Interviewer: How does a binder grip a mostly helical surface where greasy side chains lie among charged ones? That is the problem posed by this site on the pyocin activator protein PrtN.

The target sequence is: MQTVATRPTAKQIRTEKMSKMPTETRLMLIHGNTHIPLETVAKEYLNLSPEVARRKANAQSLPWPVISADGNKKSPKFVSVSALAEWLDQIESKAKDEWAKVRN

The starting nanobody is: QVQLVESGGGLVQAGGSLRLSCAASGSTDGVNVMGWYRQAPGKQREVVATSLGAIFTSYADSVKGRFTISRDNDKNTVDLQMNNLKPEDTADYYCRASRFLDPDDTYDYWGQGTQVTVSS

A model of the two together, with the target as the first chain:
Amino acid sequence: MQTVATRPTAKQIRTEKMSKMPTETRLMLIHGNTHIPLETVAKEYLNLSPEVARRKANAQSLPWPVISADGNKKSPKFVSVSALAEWLDQIESKAKDEWAKVRN
Amino acid sequence: QVQLVESGGGLVQAGGSLRLSCAASGSTDGVNVMGWYRQAPGKQREVVATSLGAIFTSYADSVKGRFTISRDNDKNTVDLQMNNLKPEDTADYYCRASRFLDPDDTYDYWGQGTQVTVSS
Repeated sequence: MQTVATRPTAKQIRTEKMSKMPTETRLMLIHGNTHIPLETVAKEYLNLSPEVARRKANAQSLPWPVISADGNKKSPKFVSVSALAEWLDQIESKAKDEWAKVRN
Repeated sequence: QVQLVESGGGLVQAGGSLRLSCAASGSTDGVNVMGWYRQAPGKQREVVATSLGAIFTSYADSVKGRFTISRDNDKNTVDLQMNNLKPEDTADYYCRASRFLDPDDTYDYWGQGTQVTVSS
């Protein structure tokens, strides 16, 4: 027997669609590139200043690989959307677990 | 040390709107998760909305479509726009901020809260 009782609203459809989009796809839509400047990633996702971000990149103390055209510390540095997406999924999962637990 | 200061709470009639703001100050480098909890009288504290960076947001089912979290990393603020408020939204609202640089390395900070009362 068919039912028609549970048709979602347009708002529910948009919300469900956005929540099911892969993180990598969301990042490509937001940043418009498969590689994002280090300073942009660090500010947006770590809340770090450009100076701190560059220092941590040179010390290899950031949570994702940092890509440089050469070994010059003044060369532009980038983070791939793929590596950023993987890290964000891990952090988002951890944050949801910690923040969903409510204890007084 | 990170200090969180909430503002924007108050009394509002059902169906109304209110905007909460939380400002972070101090050693804010690495604070990448911010959000809001609430606690109604006699109930456990619950998460309302979270922001990881400026673009990854999550909401409690009871507030989806009515509340919007927004983040400004330049100002180190996180805001909660609350629309179509209901009496059951009455609670103390708390800002929370965390560092999640590594899944195993986290620190938590809490504000002192701001009261929201929604009258019928």

Designer: It needs to cover nonpolar patches while leaving polar groups with partners or water. The structures and binding outcomes here are all computer predictions, not measurements. Numbering runs sequentially along each chain, without an antibody scheme.

Interviewer: Take the binder mutant Leu101Ile+Asp102Trp, in CDR3. Leu101 rests against target Leu46 and hydrogen-bonds through its backbone to target Trp87; Asp102 grazes target Ile91.

Designer: Computed binding goes up, making this the running best. Ile101 keeps both interactions and adds target Pro63, while Trp102 covers target Leu62 and Pro63. Burying that nonpolar loop probably helps, though neither substitution is tested alone.

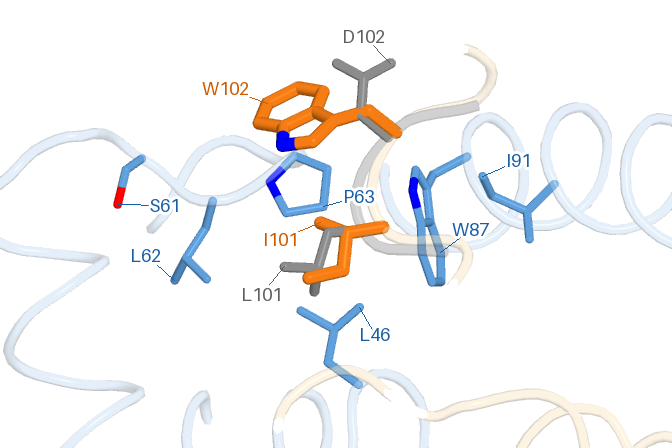
Leu101Ile+Asp102Trp near target Leu46, Leu62 and Pro63, with old side chains gray, new ones orange and target residues blue. In every panel, a dashed line is a polar contact in that particular model; the description keeps to bonds found in a majority of the models.

Interviewer: What about Phe100Thr? This CDR3 ring lies against target Ile91, Lys94, Ala95, Glu98 and Trp99.

Designer: The mutant underperforms in silico. Of those partners, threonine retains only Ile91, so it is probably too short to span this stretch of helix.

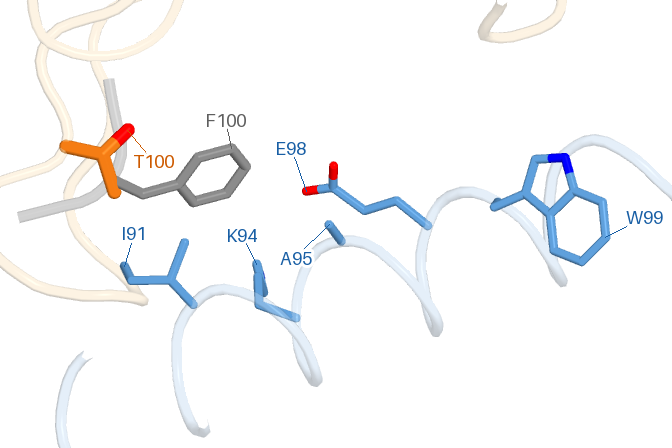
Phe100Thr beside target Ile91, Lys94, Ala95, Glu98 and Trp99.

Interviewer: And Arg96Ile? In CDR3, Arg96 leans on target Trp99 and hydrogen-bonds to the backbone of target Glu98, with the like charge of target Arg103 nearby.

Designer: It is predicted to bind more weakly. Isoleucine still meets Trp99 but cannot make the hydrogen bond, and binder Val33 and Tyr37 lose interactions with Trp99. Those losses seem to outweigh any relief from repulsion.

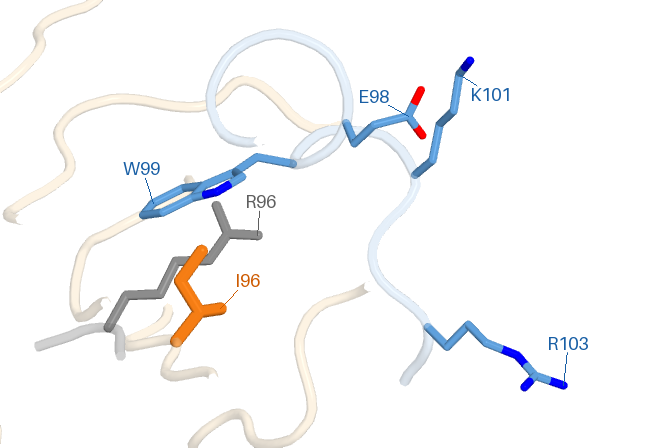
Arg96Ile near target Glu98, Trp99 and Arg103.

Interviewer: How does Ile55Tyr+Phe100Arg fare? Ile55, in CDR2, touches target Ile30 and Glu44, and Phe100 spans the helix from target Ile91 to Trp99.

Designer: Computed binding goes down sharply. Neither new residue can be placed reliably, so there are no contacts to explain the drop.

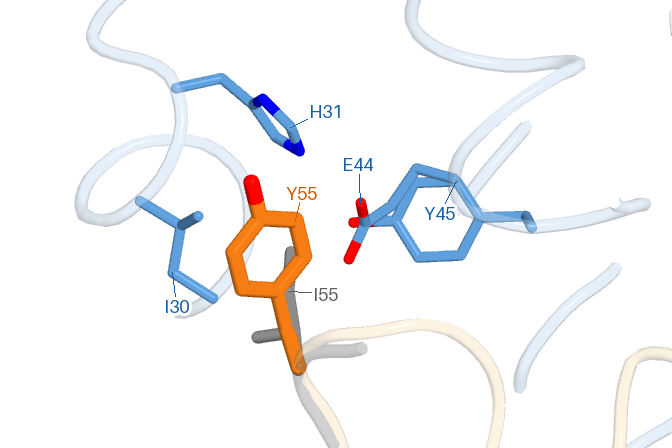
Ile55Tyr, laid onto the earlier design's pose, near target Ile30 and Glu44.

Interviewer: Consider Val33Ile+Phe100Arg. Val33, in CDR1, touches target Trp99, and Phe100 lies along that same helix.

Designer: This mutant is far superior by the score and becomes the running best. Ile33 stays on Trp99, while Arg100 rests on target Ile91 and forms a salt bridge with target Glu98. Arginine's greasy stem and charged tip plausibly suit that mixed surface. It was also in the previous mutant, though, so context matters and it cannot take sole credit.

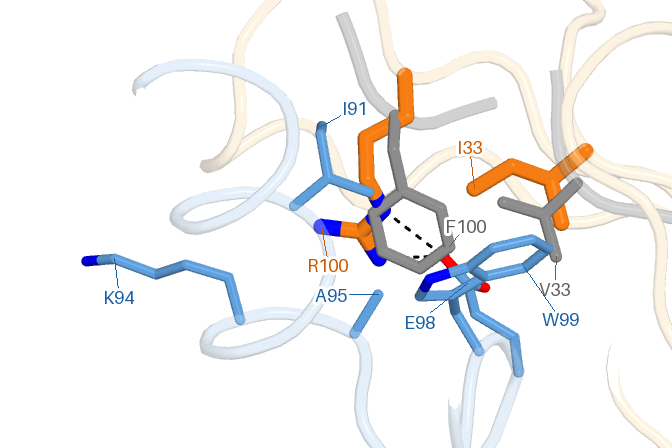
Val33Ile+Phe100Arg beside target Ile91, Glu98 and Trp99.

Interviewer: What happens with Gly30Leu+Thr57Asp? Gly30, in CDR1, makes a backbone-to-backbone hydrogen bond with target Leu46; Thr57, in CDR2, has no lasting partner.

Designer: Predicted binding is much weaker. Leu30 keeps the bond and reaches target Leu48, while Asp57 finds no partner. However, binder Val31 loses its hydrogen bond to target Asn47, and binder Asn32 leaves Leu46. Replacing glycine may distort the loop, although the aspartate could also contribute.

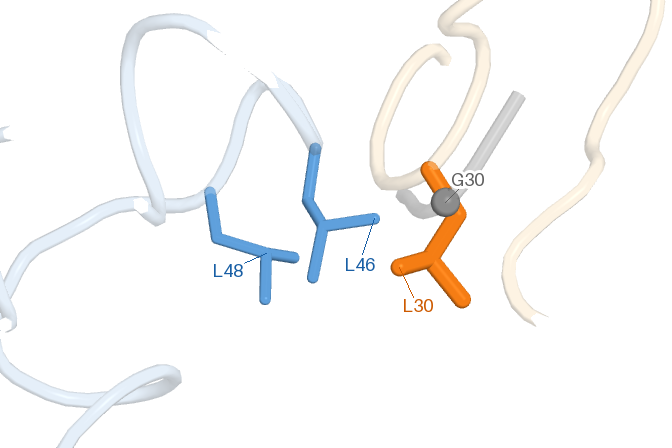
Gly30Leu beside target Leu46 and Leu48.

Interviewer: And Ile101Met? The isoleucine sits against target Leu46 and Pro63, its backbone bonded to target Trp87.

Designer: Computed binding hardly moves, so the running best stands. Methionine preserves those interactions and reaches target Lys56, but a few contacts elsewhere disappear. Either nonpolar chain seems adequate here.

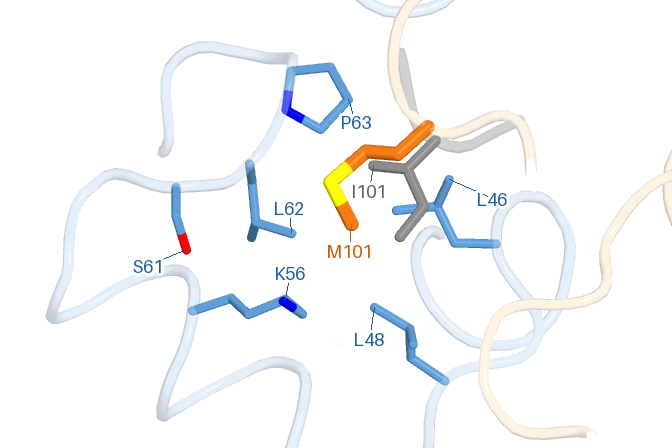
Ile101Met near target Leu46, Lys56 and Pro63.

Interviewer: What of Leu52Arg+Ser98Met? Leu52, in CDR2, nestles against target Leu88 and Ile91, while binder Ser98, in CDR3, has no regular partner.

Designer: The score is about level, and neither substitution is kept. Arg52 trades its nonpolar contacts for a salt bridge with target Glu92, and Met98 settles on target Trp99. Gains and losses may cancel.

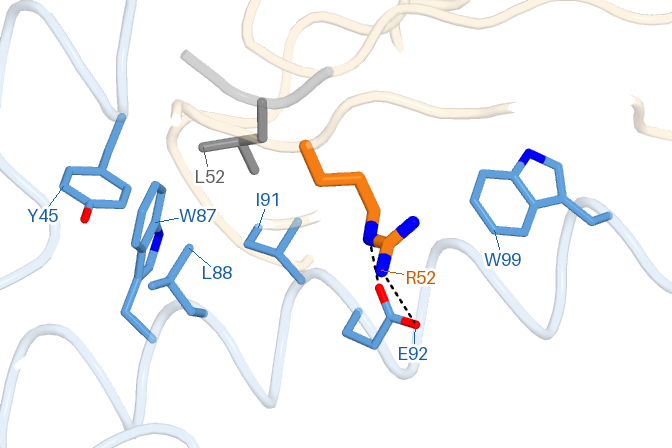
Leu52Arg near target Leu88, Ile91 and Glu92.

Interviewer: Take Ala54Gly+Arg100Phe. In CDR2, the Ala54 backbone hydrogen-bonds to target Glu44; Arg100 touches target Ile91 and pairs with target Glu98.

Designer: It underperforms badly in silico. Gly54 loses its hold, and Phe100 contacts target Ile91 and Lys94 without the salt bridge. The bridge from binder Asp104 to Lys94 goes too. A looser CDR2 and lost charge pairing are both plausible causes.

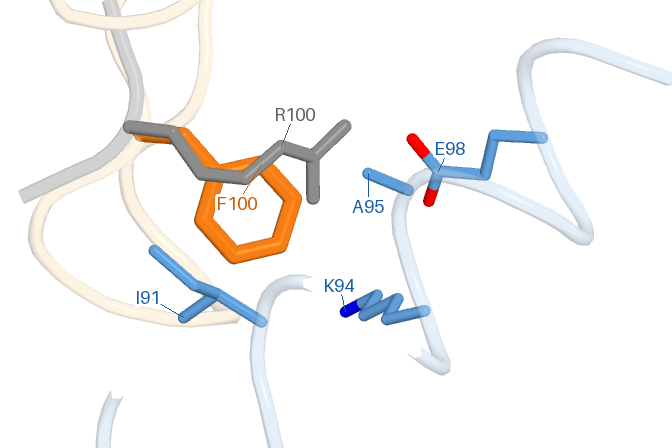
Arg100Phe beside target Ile91, Lys94 and Glu98.

Interviewer: How about Ser98His, where the binder's serine has no consistent contact?

Designer: Predicted binding is essentially unchanged, so serine stays. Histidine only brushes target Glu98, probably too lightly to matter.

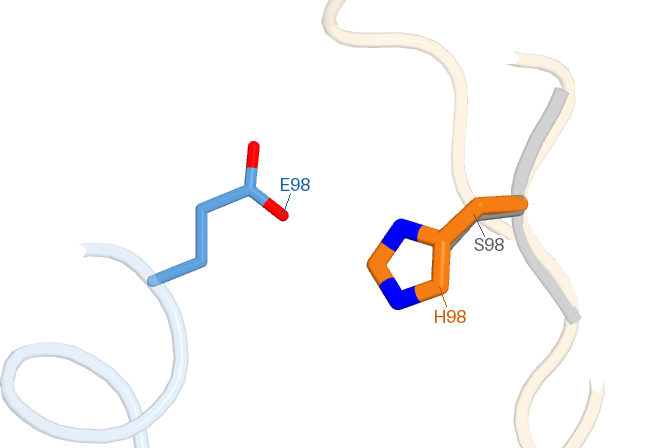
Ser98His near target Glu98.

Interviewer: And Ile55Tyr by itself? In the running best, Ile55 touches target Ile30.

Designer: The mutant is predicted to bind more tightly and takes over as the running best. Tyrosine lies against both target Ile30 and Glu44, and its polar-tipped ring may suit that border between grease and charge. Tyr55 with Arg100 fared very poorly when the binder still had Val33, which suggests these positions depend on one another.

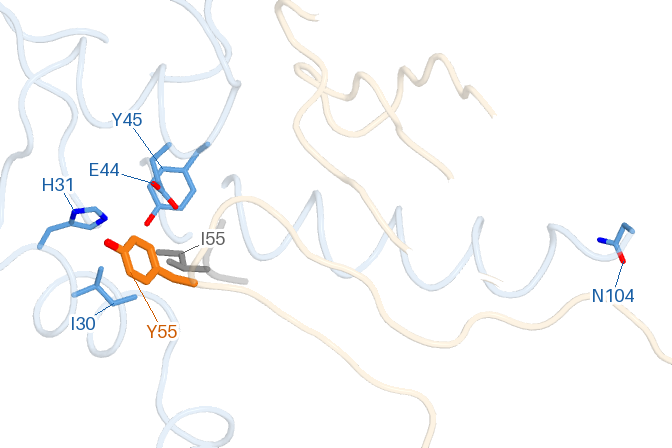
Ile55Tyr beside target Ile30 and Glu44.

Interviewer: What about Ala54Val+Asp108Ser? Ala54 has its backbone bond to target Glu44, and Asp108, in CDR3, makes no stable contact.

Designer: That mutant is inferior by the score. Val54 bonds to the Glu44 backbone and presses against that residue, while Ser108 skims target Glu98. Despite new polar contacts elsewhere, binder Leu52 leaves target Tyr45 and binder Asn73 loses its bond to Glu44. The branched valine may shift CDR2, but its effect is not isolated.

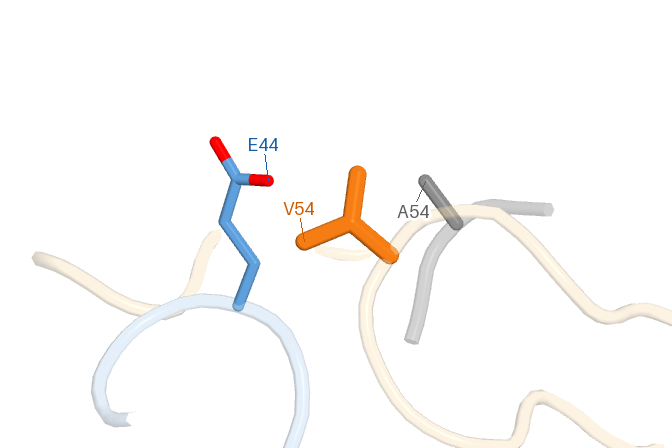
Ala54Val beside target Glu44.

Interviewer: Consider Ile33Asn+Tyr55Trp. Ile33 rests on target Trp99, and Tyr55 on target Ile30 and Glu44.

Designer: Computed binding goes down steeply. Asn33 leaves Trp99 and scarcely reaches target Ala95. Trp55 spreads across target Thr23, Arg26, Leu27, Ile30, Tyr45 and Leu88, the patch usually held by binder Phe56, while binder Leu52 loses Tyr45 and Leu88. The large ring may displace its neighbors, and polar asparagine is probably a poor cover for Trp99.

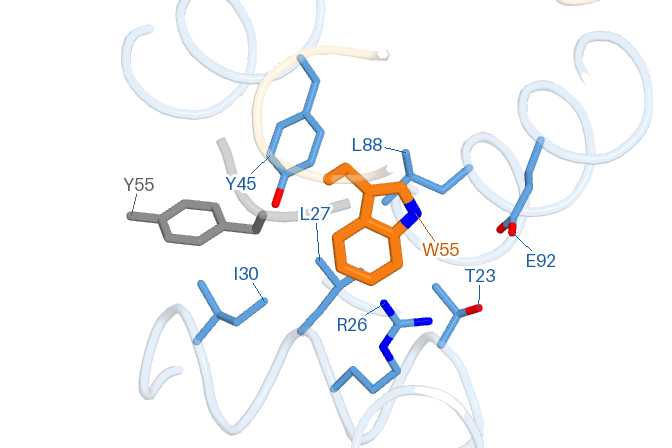
Tyr55Trp among target Thr23, Arg26, Leu27, Ile30, Tyr45 and Leu88.

Interviewer: How does Ser98Asp+Tyr107Thr do? Ser98 now grazes target Trp99, and Tyr107, in CDR3, has no persistent target contact.

Designer: It performs about equally in silico and is not adopted. Asp98 touches and hydrogen-bonds to Trp99 but sits near the like charge of target Glu98, which may offset the gain. Thr107 stays clear of the target.

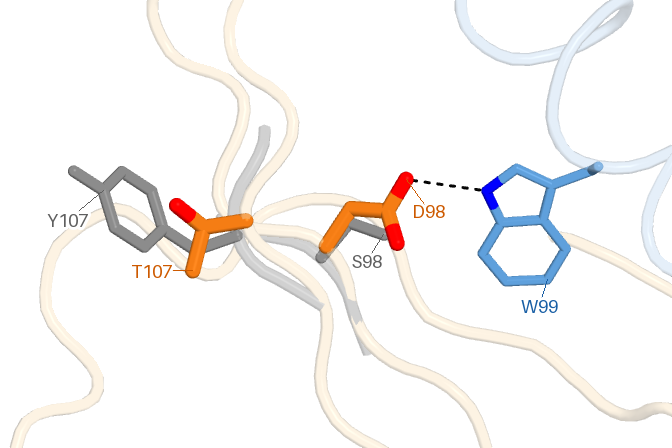
Ser98Asp+Tyr107Thr with target Trp99.

Interviewer: And Tyr107Thr alone, replacing that same tyrosine with no target partner?

Designer: It is predicted to bind far more weakly, and no dependable binding pose emerges. Direct contacts do not explain this. Tyrosine might support the shape of CDR3, but if so, Asp98 somehow compensates in the double mutant.

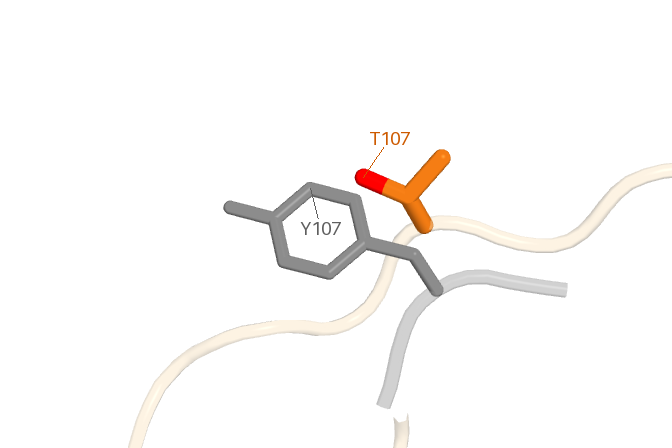
Tyr107Thr, with no target residue close enough to be drawn.

Interviewer: What about Ser98Asp+Thr106Ser, both in CDR3? Ser98 brushes target Trp99, and Thr106 brushes target Glu98.

Designer: Computed binding holds steady, leaving the running best in place. Asp98 has no lasting contact this time, and Ser106 remains at the fringe of Glu98. Neither seems to contribute much.

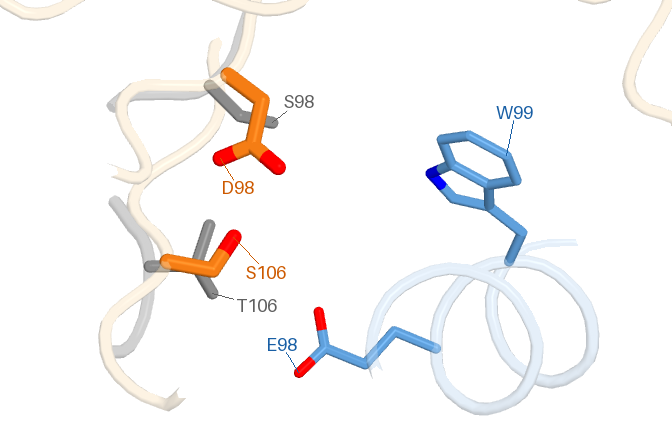
Ser98Asp+Thr106Ser near target Glu98 and Trp99.

Interviewer: Which design comes out best overall?

Designer: The one carrying Val33Ile+Ile55Tyr+Phe100Arg+Leu101Ile+Asp102Trp. It is far superior to the start by the score, and its interface is predicted with confidence.

Its sequence is: QVQLVESGGGLVQAGGSLRLSCAASGSTDGVNIMGWYRQAPGKQREVVATSLGAYFTSYADSVKGRFTISRDNDKNTVDLQMNNLKPEDTADYYCRASRRIWPDDTYDYWGQGTQVTVSS

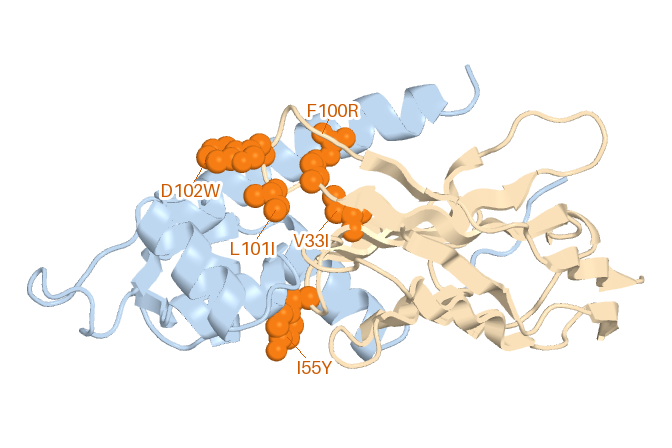
The final complex, target pale blue and binder pale orange, with side chains that differ from the start as orange spheres.

Interviewer: So what does this target want from a binder?

Designer: The predictions favor nonpolar cover on several patches. Target Trp99 takes binder Ile33, Tyr37, Thr50 and the long side chain of Arg96. The target surface around Ile30, Tyr45 and Leu88 takes binder Leu52 and the rings of Tyr55 and Phe56. Target Leu46, Leu62 and Pro63 take isoleucine or methionine at binder position 101, with tryptophan at 102.

Polar contacts frame those patches. Binder Arg100, Asp104 and Asp74 pair with target Glu98, Lys94 and Lys43, respectively. The CDR1 backbone bonds to target Leu46 and Asn47, and the Ala54 backbone to target Glu44. Binder position 98 tolerates varied side chains without a predicted gain.

The predictions argue against threonine at binder position 100, isoleucine at 96, and replacing Tyr107 with threonine alone. From paired substitutions, they more tentatively disfavor changing Gly30 or Ala54, or putting asparagine at 33 or tryptophan at 55. Added contacts do not guarantee better computed binding when neighboring residues lose their hold.